# Substitutions in a minibinder modelled against an actinomycete PEBP family protein

The target was a protein of the phosphatidylethanolamine-binding protein (PEBP) family from Actinomycetota, possibly a single domain of it.

Target sequence: MTRPTPPNPYDFLPELPELKVVSDDVRDGDRLSEAQLASGGNLSPALSWEPGPEGTASYAVTCFDPDAPTPGGVWHWILADIPPHVHGLPAGGEPGTGRELLNDLGSLGFVGAAPPAGDREHRYIFAVHALGVDGLPVDQQTPAALVGFHLTVNSLARGAITGLARTAGQGE

Starting binder, a 66-residue helical design: SVREIFKELLERYKRGDISPREFFEEFRRRAANEGEDAEWFLRFFEKAGRGLDELDEAFRRFFRRR

The two are predicted to dock like this:
Amino acid sequence: MTRPTPPNPYDFLPELPELKVVSDDVRDGDRLSEAQLASGGNLSPALSWEPGPEGTASYAVTCFDPDAPTPGGVWHWILADIPPHVHGLPAGGEPGTGRELLNDLGSLGFVGAAPPAGDREHRYIFAVHALGVDGLPVDQQTPAALVGFHLTVNSLARGAITGLARTAGQGE
Amino acid sequence: SVREIFKELLERYKRGDISPREFFEEFRRRAANEGEDAEWFLRFFEKAGRGLDELDEAFRRFFRRR
């Protein structure tokens, strides 16, 4: 099956000032390590980011897979309401920092990469969103895609790094 | 362009002139005229709009039962 390669969603949204985002666990454009795979460590990567522009009242961190065979992609991680003085998270997150929200895999917080066996390589876009509000008007029952809308409309700046993952098909 | 449509609707939303549902409905209608590059975003926003319907349905079940 040769479904079209979807765009990076952030290429079609209004341009925002860029936040530099770095990680000791994910290099932009490289394959994810076993630590970030659902079948492996299932551990969110460490992230660090530049302070957002004036008016930043909170940050959110997400992981989004646009390459999933599910229309509209799959959200693997949404962490919101991170205080504006916080500019990084350790691997696995920091208890009490931010509010873990519903992902598209039926849980709160992070679920590691799990591309279907034999599928093409998937992108896992780790994004940091500087927001002009101190809390999103959402809760832990709000579907991930709707939280994504609220992130989009409240973003003052955004940065991202992309990790890649593929699960070999049987007989490969 | 899809960006211009989104930016215009975002300004209206931030002013309180439209609701999230009105945003999604208008974006879907106007972006349909922007050609193939907008198709994935139309699907993406349709998914977010469906999220609103799911919350509305849960709200009706929870608060309108008698």

The site comprised the target's N-terminal stretch from P6 to P14, its strand residues F64 and W75 with nearby loops, and its largely helical segment from Q141 to V153. All structures and changes in binding described here were computed, not measured. Each candidate was compared with the parent sequence, the best design up to that point. Substitutions always refer to the binder, and target residues are labelled as such.

## R43D

R43 lay in helix 3 of the starting binder, which had no reliable modelled pose. On this prediction, R43D would make binding stronger, and it was kept. The binder now docked, with D43 against target P71. A shorter, acidic side chain may suit this loop, although the contact alone did not explain the gain.

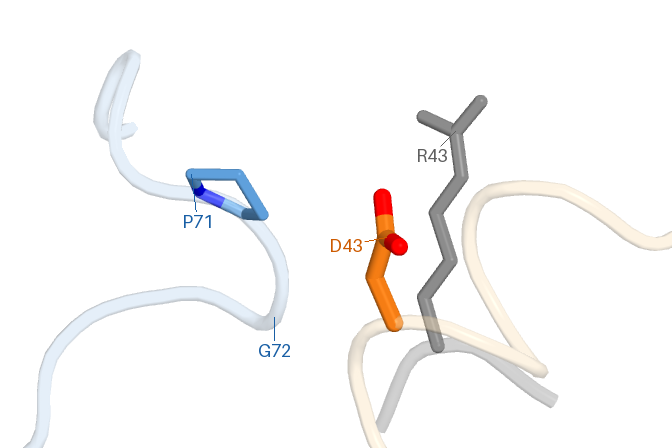
R43D near target P71 and G72, with the old side chain gray, the new one orange and target residues blue. Here and below, any dashes link polar atoms that lie close in one sampled model; the text goes by what most predictions agree on, which may be fewer bonds.

## L10W + F44L

L10 in helix 1 touched target P14 and V153, while F44 in helix 3 met target F64, G72 and W75. With L10W + F44L in place, predicted binding fell sharply, and the pair was discarded. No dependable pose remained. Crowding at position 10 or loss of the ring at 44 could have been responsible.

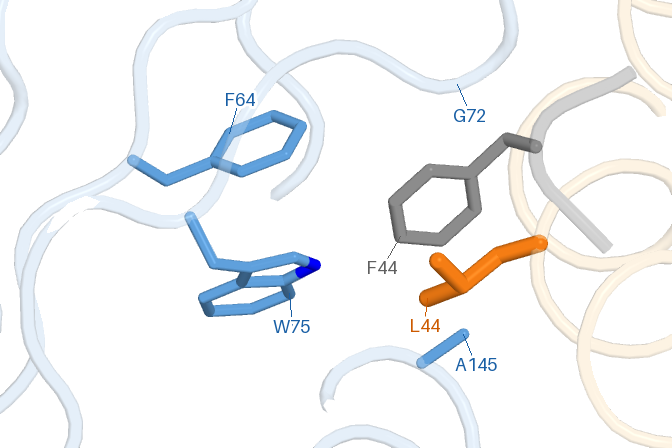
F44L with target F64, G72, W75 and A145.

## F6L + F45W + G51A

F6 in helix 1 rested on target L13, P14 and T152. In helix 3, F45 grazed target L13, and G51 grazed target P143 and L146. Predicted binding after F6L + F45W + G51A was improved, tentatively, and all three were retained. L6 only brushed target F12 and L13, but W45 reached target F149 and T152, and A51 settled against target P143 and L146. The added nonpolar surface on helix 3 plausibly helped.

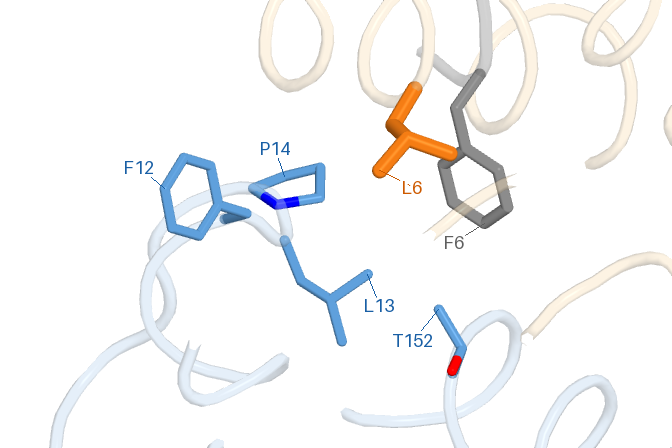
F6L with target F12, L13, P14 and T152.

## A58P

A58, late in helix 3, had no persistent target contact. In the model, A58P likely favored complex formation, and it joined the parent sequence. P58 made no lasting contact either. Proline usually disrupts helices, and the contacts left this gain unexplained.

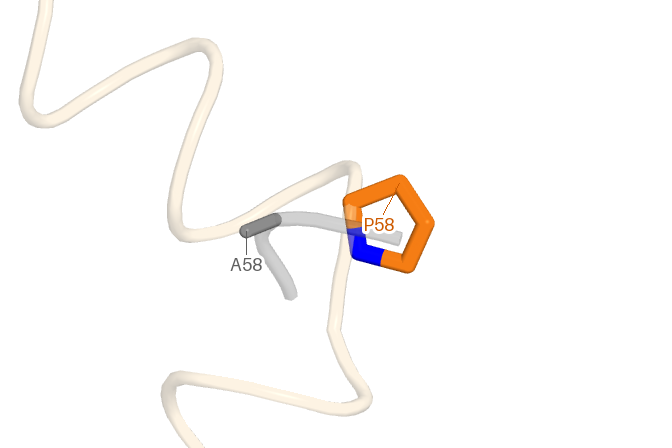
A58P, with no target residue near enough to draw.

## K14R + F23G + L52A

K14, F23 and L52, one from each helix, touched target V153, F149 and L146, respectively. On this prediction, K14R + F23G + L52A would make binding much weaker, so the parent sequence stood. R14 added a hydrogen bond to the backbone of target V153, and A52 still met target L146, but binder G23 and F24 both lacked contact with target F149. Lost aromatic packing may have outweighed the new bond.

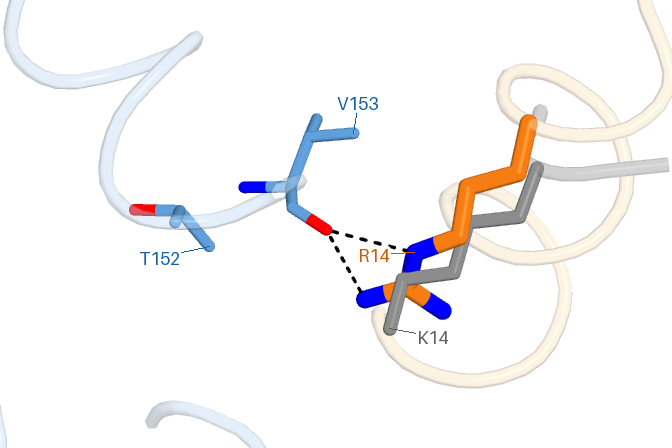
K14R with target T152 and V153.

## L6F

L6 now lay against target L13 and P14. With L6F in place, predicted binding stayed about level, and leucine was retained. F6 also reached target T152, but binder L10 lost target P14 and T152, and binder R3 lost a hydrogen bond to the backbone of target L13. These changes apparently offset one another.

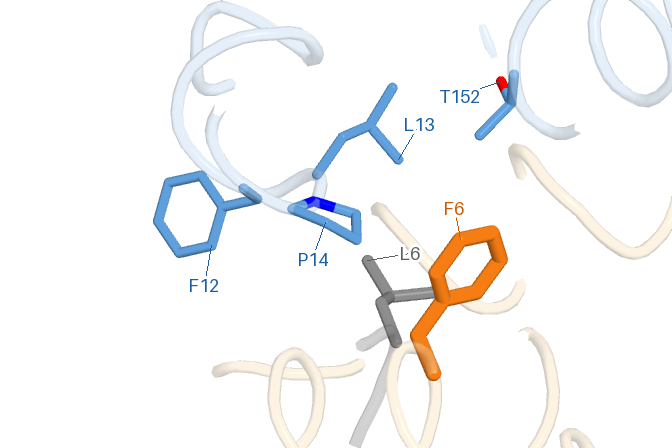
L6F with target F12, L13, P14 and T152.

## Y13L + P20L + W40H

Y13 in helix 1 touched target F149 and V153, and P20 in helix 2 touched target F149. W40 in helix 3 spanned target P6, P7, P9, F64, P66 and G72. Predicted binding after Y13L + P20L + W40H was greatly reduced, tentatively, and the set was dropped. Both leucines still met target F149, whereas H40 kept only target P7. The smaller, more polar ring probably covered this proline-rich surface poorly.

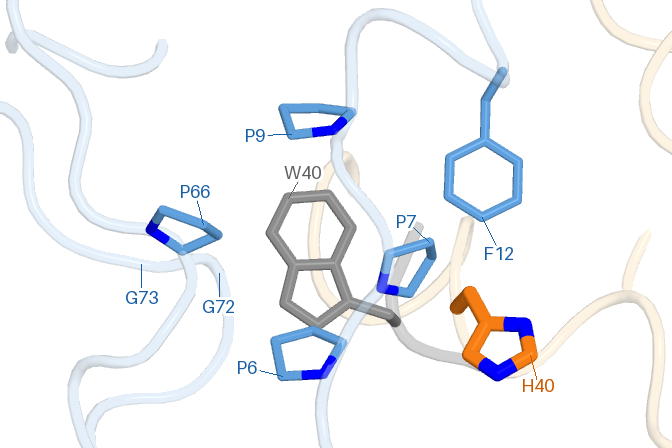
W40H with target P6, P7, P9, F12, P66, G72 and G73.

## F23P + F24I + D37Y + F44I

F23 and F24 in helix 2 flanked target F149. In helix 3, D37 touched target P7 and F12, and F44 met target F64, G72 and W75. In the model, F23P + F24I + D37Y + F44I likely disfavored complex formation strongly, and none was adopted. The binder had no credible pose, perhaps because it lost three aromatic rings and gained a proline within helix 2.

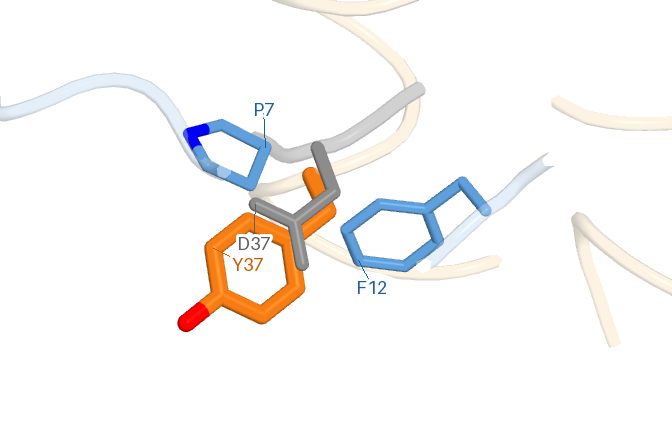
D37Y with target P7 and F12.

## V2I + R66Q

V2 and R66, at opposite ends of the binder, had no stable target contacts. On this prediction, V2I + R66Q would make binding essentially no different, and the parent sequence was unchanged. Neither replacement engaged the target, consistent with the neutral result.

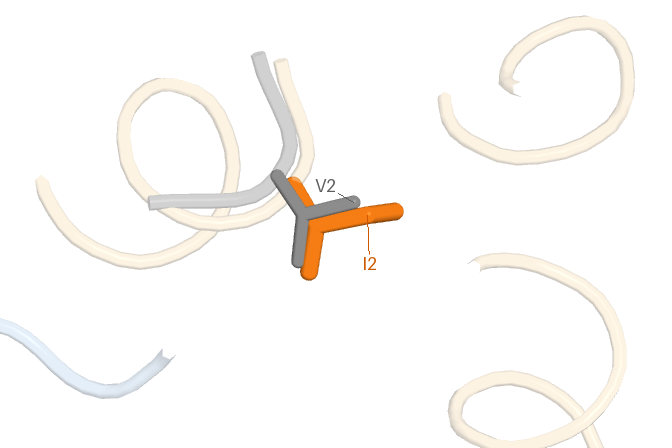
V2I, with no target residue within drawing range.

## F24Y + F41V

F24 touched target F149, and F41 in helix 3 covered target P9 and F12. With F24Y + F41V in place, predicted binding fell, and both were set aside. Y24 made no steady contact, V41 retained only target F12, and binder W40 lost target P9 and F64. The added hydroxyl or the smaller valine may have loosened the nonpolar packing.

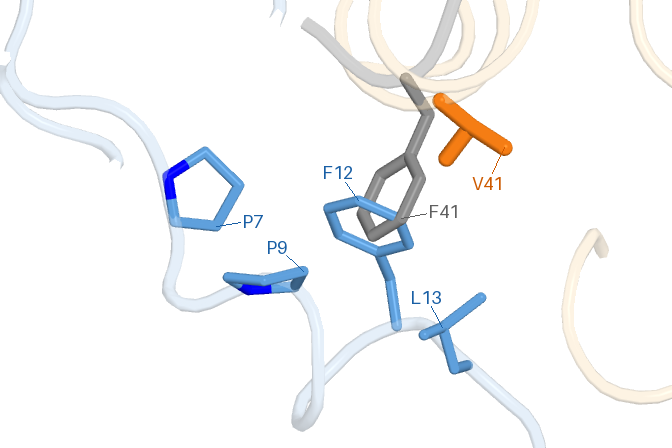
F41V with target P7, P9, F12 and L13.

## Y13F + W40Y

Y13 lay on target F149 and V153, and W40 bridged the target's N-terminal prolines and its F64, P66 and G72. Predicted binding after Y13F + W40Y was reduced, tentatively, and the pair was not kept. F13 preserved the tyrosine's contacts, but Y40 held only target P6 and P7. As with histidine, a single ring seemed too small, though neither change at position 40 was tested alone.

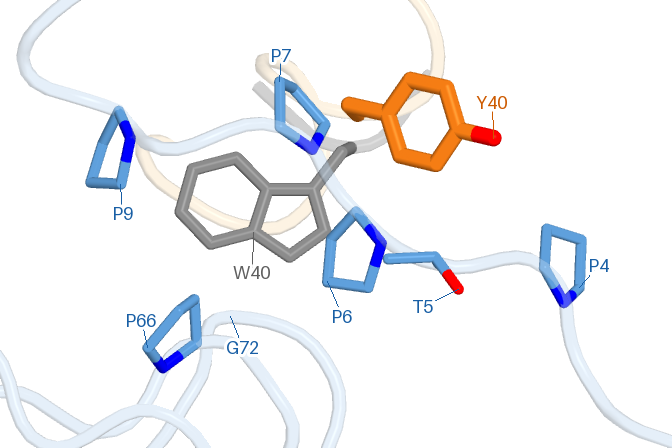
W40Y with target P4, T5, P6, P7, P9, P66 and G72.

## V2I + K47P + L55Q + F62N

K47 in helix 3 formed a salt bridge with target D104, hydrogen-bonded to the backbone of target G73 and touched target A145. L55 met target P143, while V2 and F62 had no steady contacts. In the model, V2I + K47P + L55Q + F62N likely favored complex formation, and all four were carried forward. P47 kept only target A145, and the other replacements made no lasting contact. However, binder F44, W45 and A48 gained target P9, G148 and L146, respectively. A reseating of helix 3 may have more than repaid the lost polar bonds.

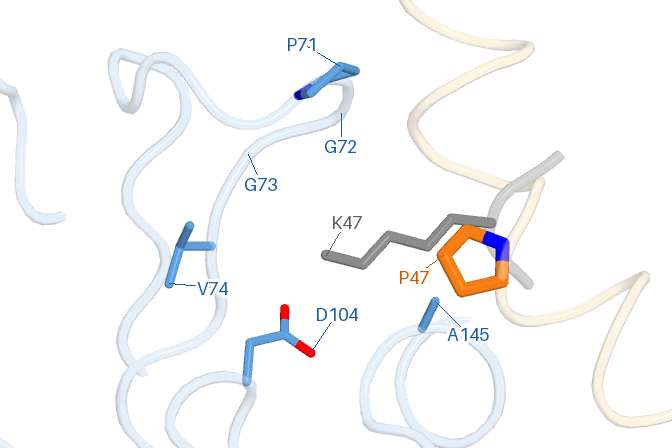
K47P with target P71, G72, G73, V74, D104 and A145.

## F44A

F44 now sat against target P9, F64 and W75. On this prediction, F44A would make binding far weaker, so phenylalanine stayed. A44 touched only target G72. The ring evidently filled an aromatic recess, an inference consistent with the poor predictions for the candidates containing F44L and F44I.

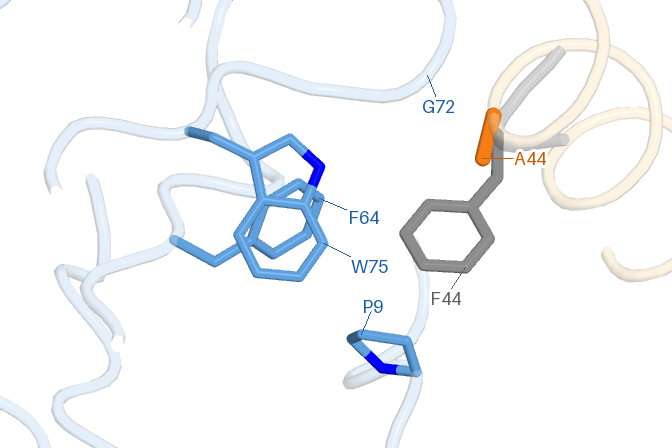
F44A with target P9, F64, G72 and W75.

## A48W

A48 in helix 3 faced target A145 and L146. With A48W in place, predicted binding fell steeply, and alanine was kept. W48 hydrogen-bonded to the backbone of target A145 and reached target G148 and F149, but binder W40 lost target F64 and P66, and binder F41 lost target P9. The bulky ring probably displaced helix 3.

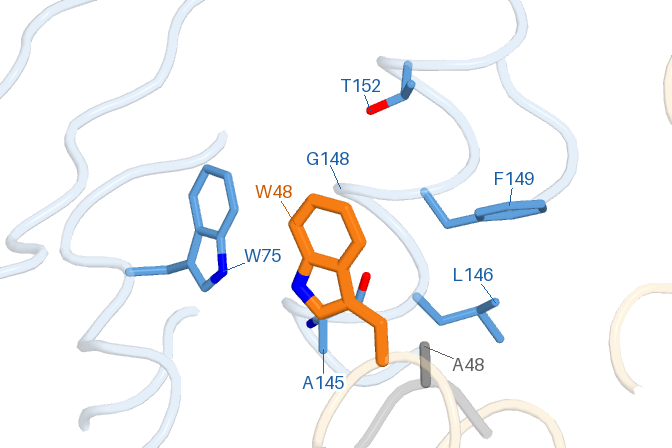
A48W with target W75, A145, L146, G148, F149 and T152.

## K7S + Y13L + P20L + D43A

K7 in helix 1 grazed target P14, Y13 met target F149 and V153, P20 met target F149, and D43 touched target P71. Predicted binding after K7S + Y13L + P20L + D43A was reduced, tentatively, and the set was rejected. S7 and A43 kept the earlier contacts, but L13 lost target F149, and L20 only skimmed target F149, H150 and V153. Thinner coverage of target F149 was one possible cause.

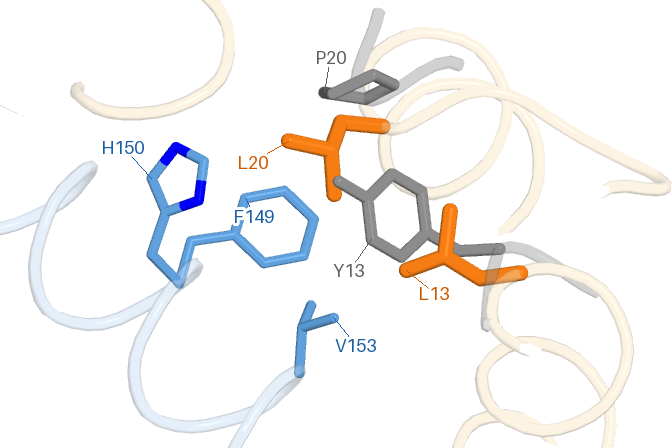
Y13L and P20L with target F149, H150 and V153.

## E36D + A51H

In helix 3, E36 brushed target P4, and A51 touched target P143. In the model, E36D + A51H likely favored complex formation, and both entered the parent sequence. D36 had no steady contact, H51 spanned target P143 and L146, and binder W45 moved from target G148 and F149 to target L13. The histidine ring may have covered this edge of the site better.

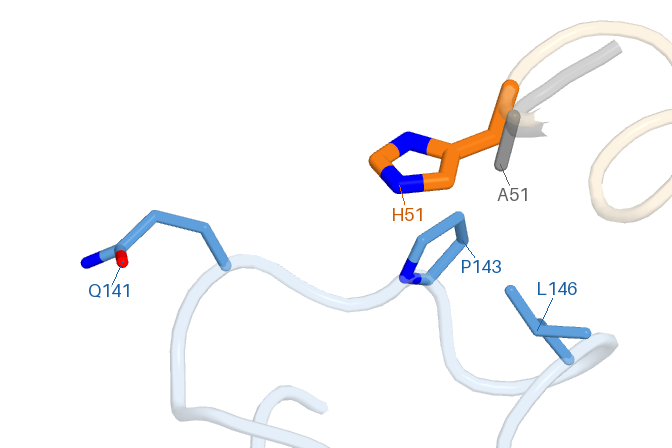
A51H with target Q141, P143 and L146.

## L6D + P20Y + D37E + P47A

L6 and D37 touched target F12, P20 touched target F149, and P47 touched target A145. On this prediction, L6D + P20Y + D37E + P47A would make binding much weaker, and the parent sequence was retained. No reliable pose emerged. A charge beside target F12 or extra bulk at position 20 might have contributed.

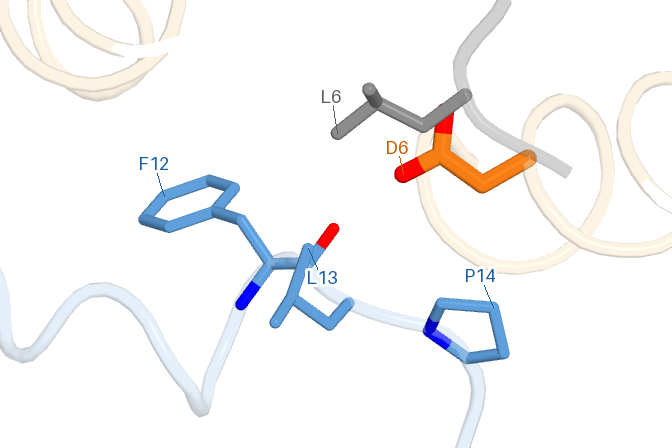
L6D with target F12, L13 and P14.

## The resulting design

The best design carried V2I, F6L, E36D, R43D, F45W, K47P, A51H, L55Q, A58P and F62N. Its predicted binding far exceeded that of the start, and its interface was modelled with confidence.

Final sequence: SIREILKELLERYKRGDISPREFFEEFRRRAANEGDDAEWFLDFWEPAGRHLDEQDEPFRRNFRRR

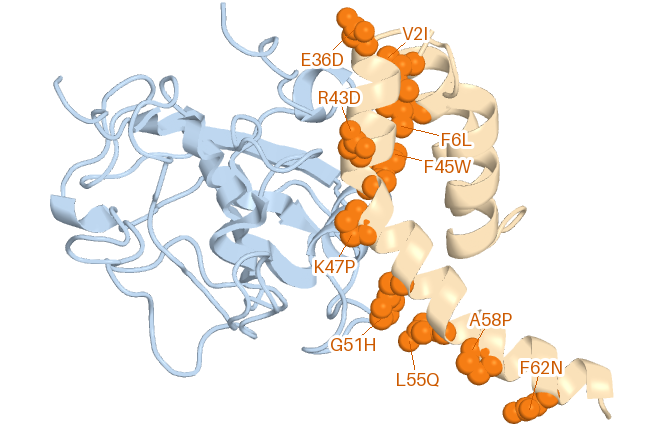
The final complex, with the target pale blue, the binder pale orange and side chains that differ from the start as orange spheres.

## What the predictions favored

The predictions favored a largely nonpolar interface centered on helix 3. There, binder F44 filled the recess at target F64 and W75, binder W40 covered the target's proline-rich surface, and binder F41 lay on target P9 and F12. Binder Y13, P20, F23 and F24 surrounded target F149. Aromatic side chains appeared preferable at 13, 23, 24, 40, 41 and 44, although only position 44 was tested alone.

The models also favored a small residue at binder position 48 and aspartate over arginine at 43, and they accepted leucine or phenylalanine at 6. Binder W45 and H51 arrived in favorable groups, so their individual value remained uncertain. The changes to avoid were shrinking the central aromatics, uncovering target F149 and adding bulk opposite target A145. New hydrogen bonds did not appear to compensate for lost packing.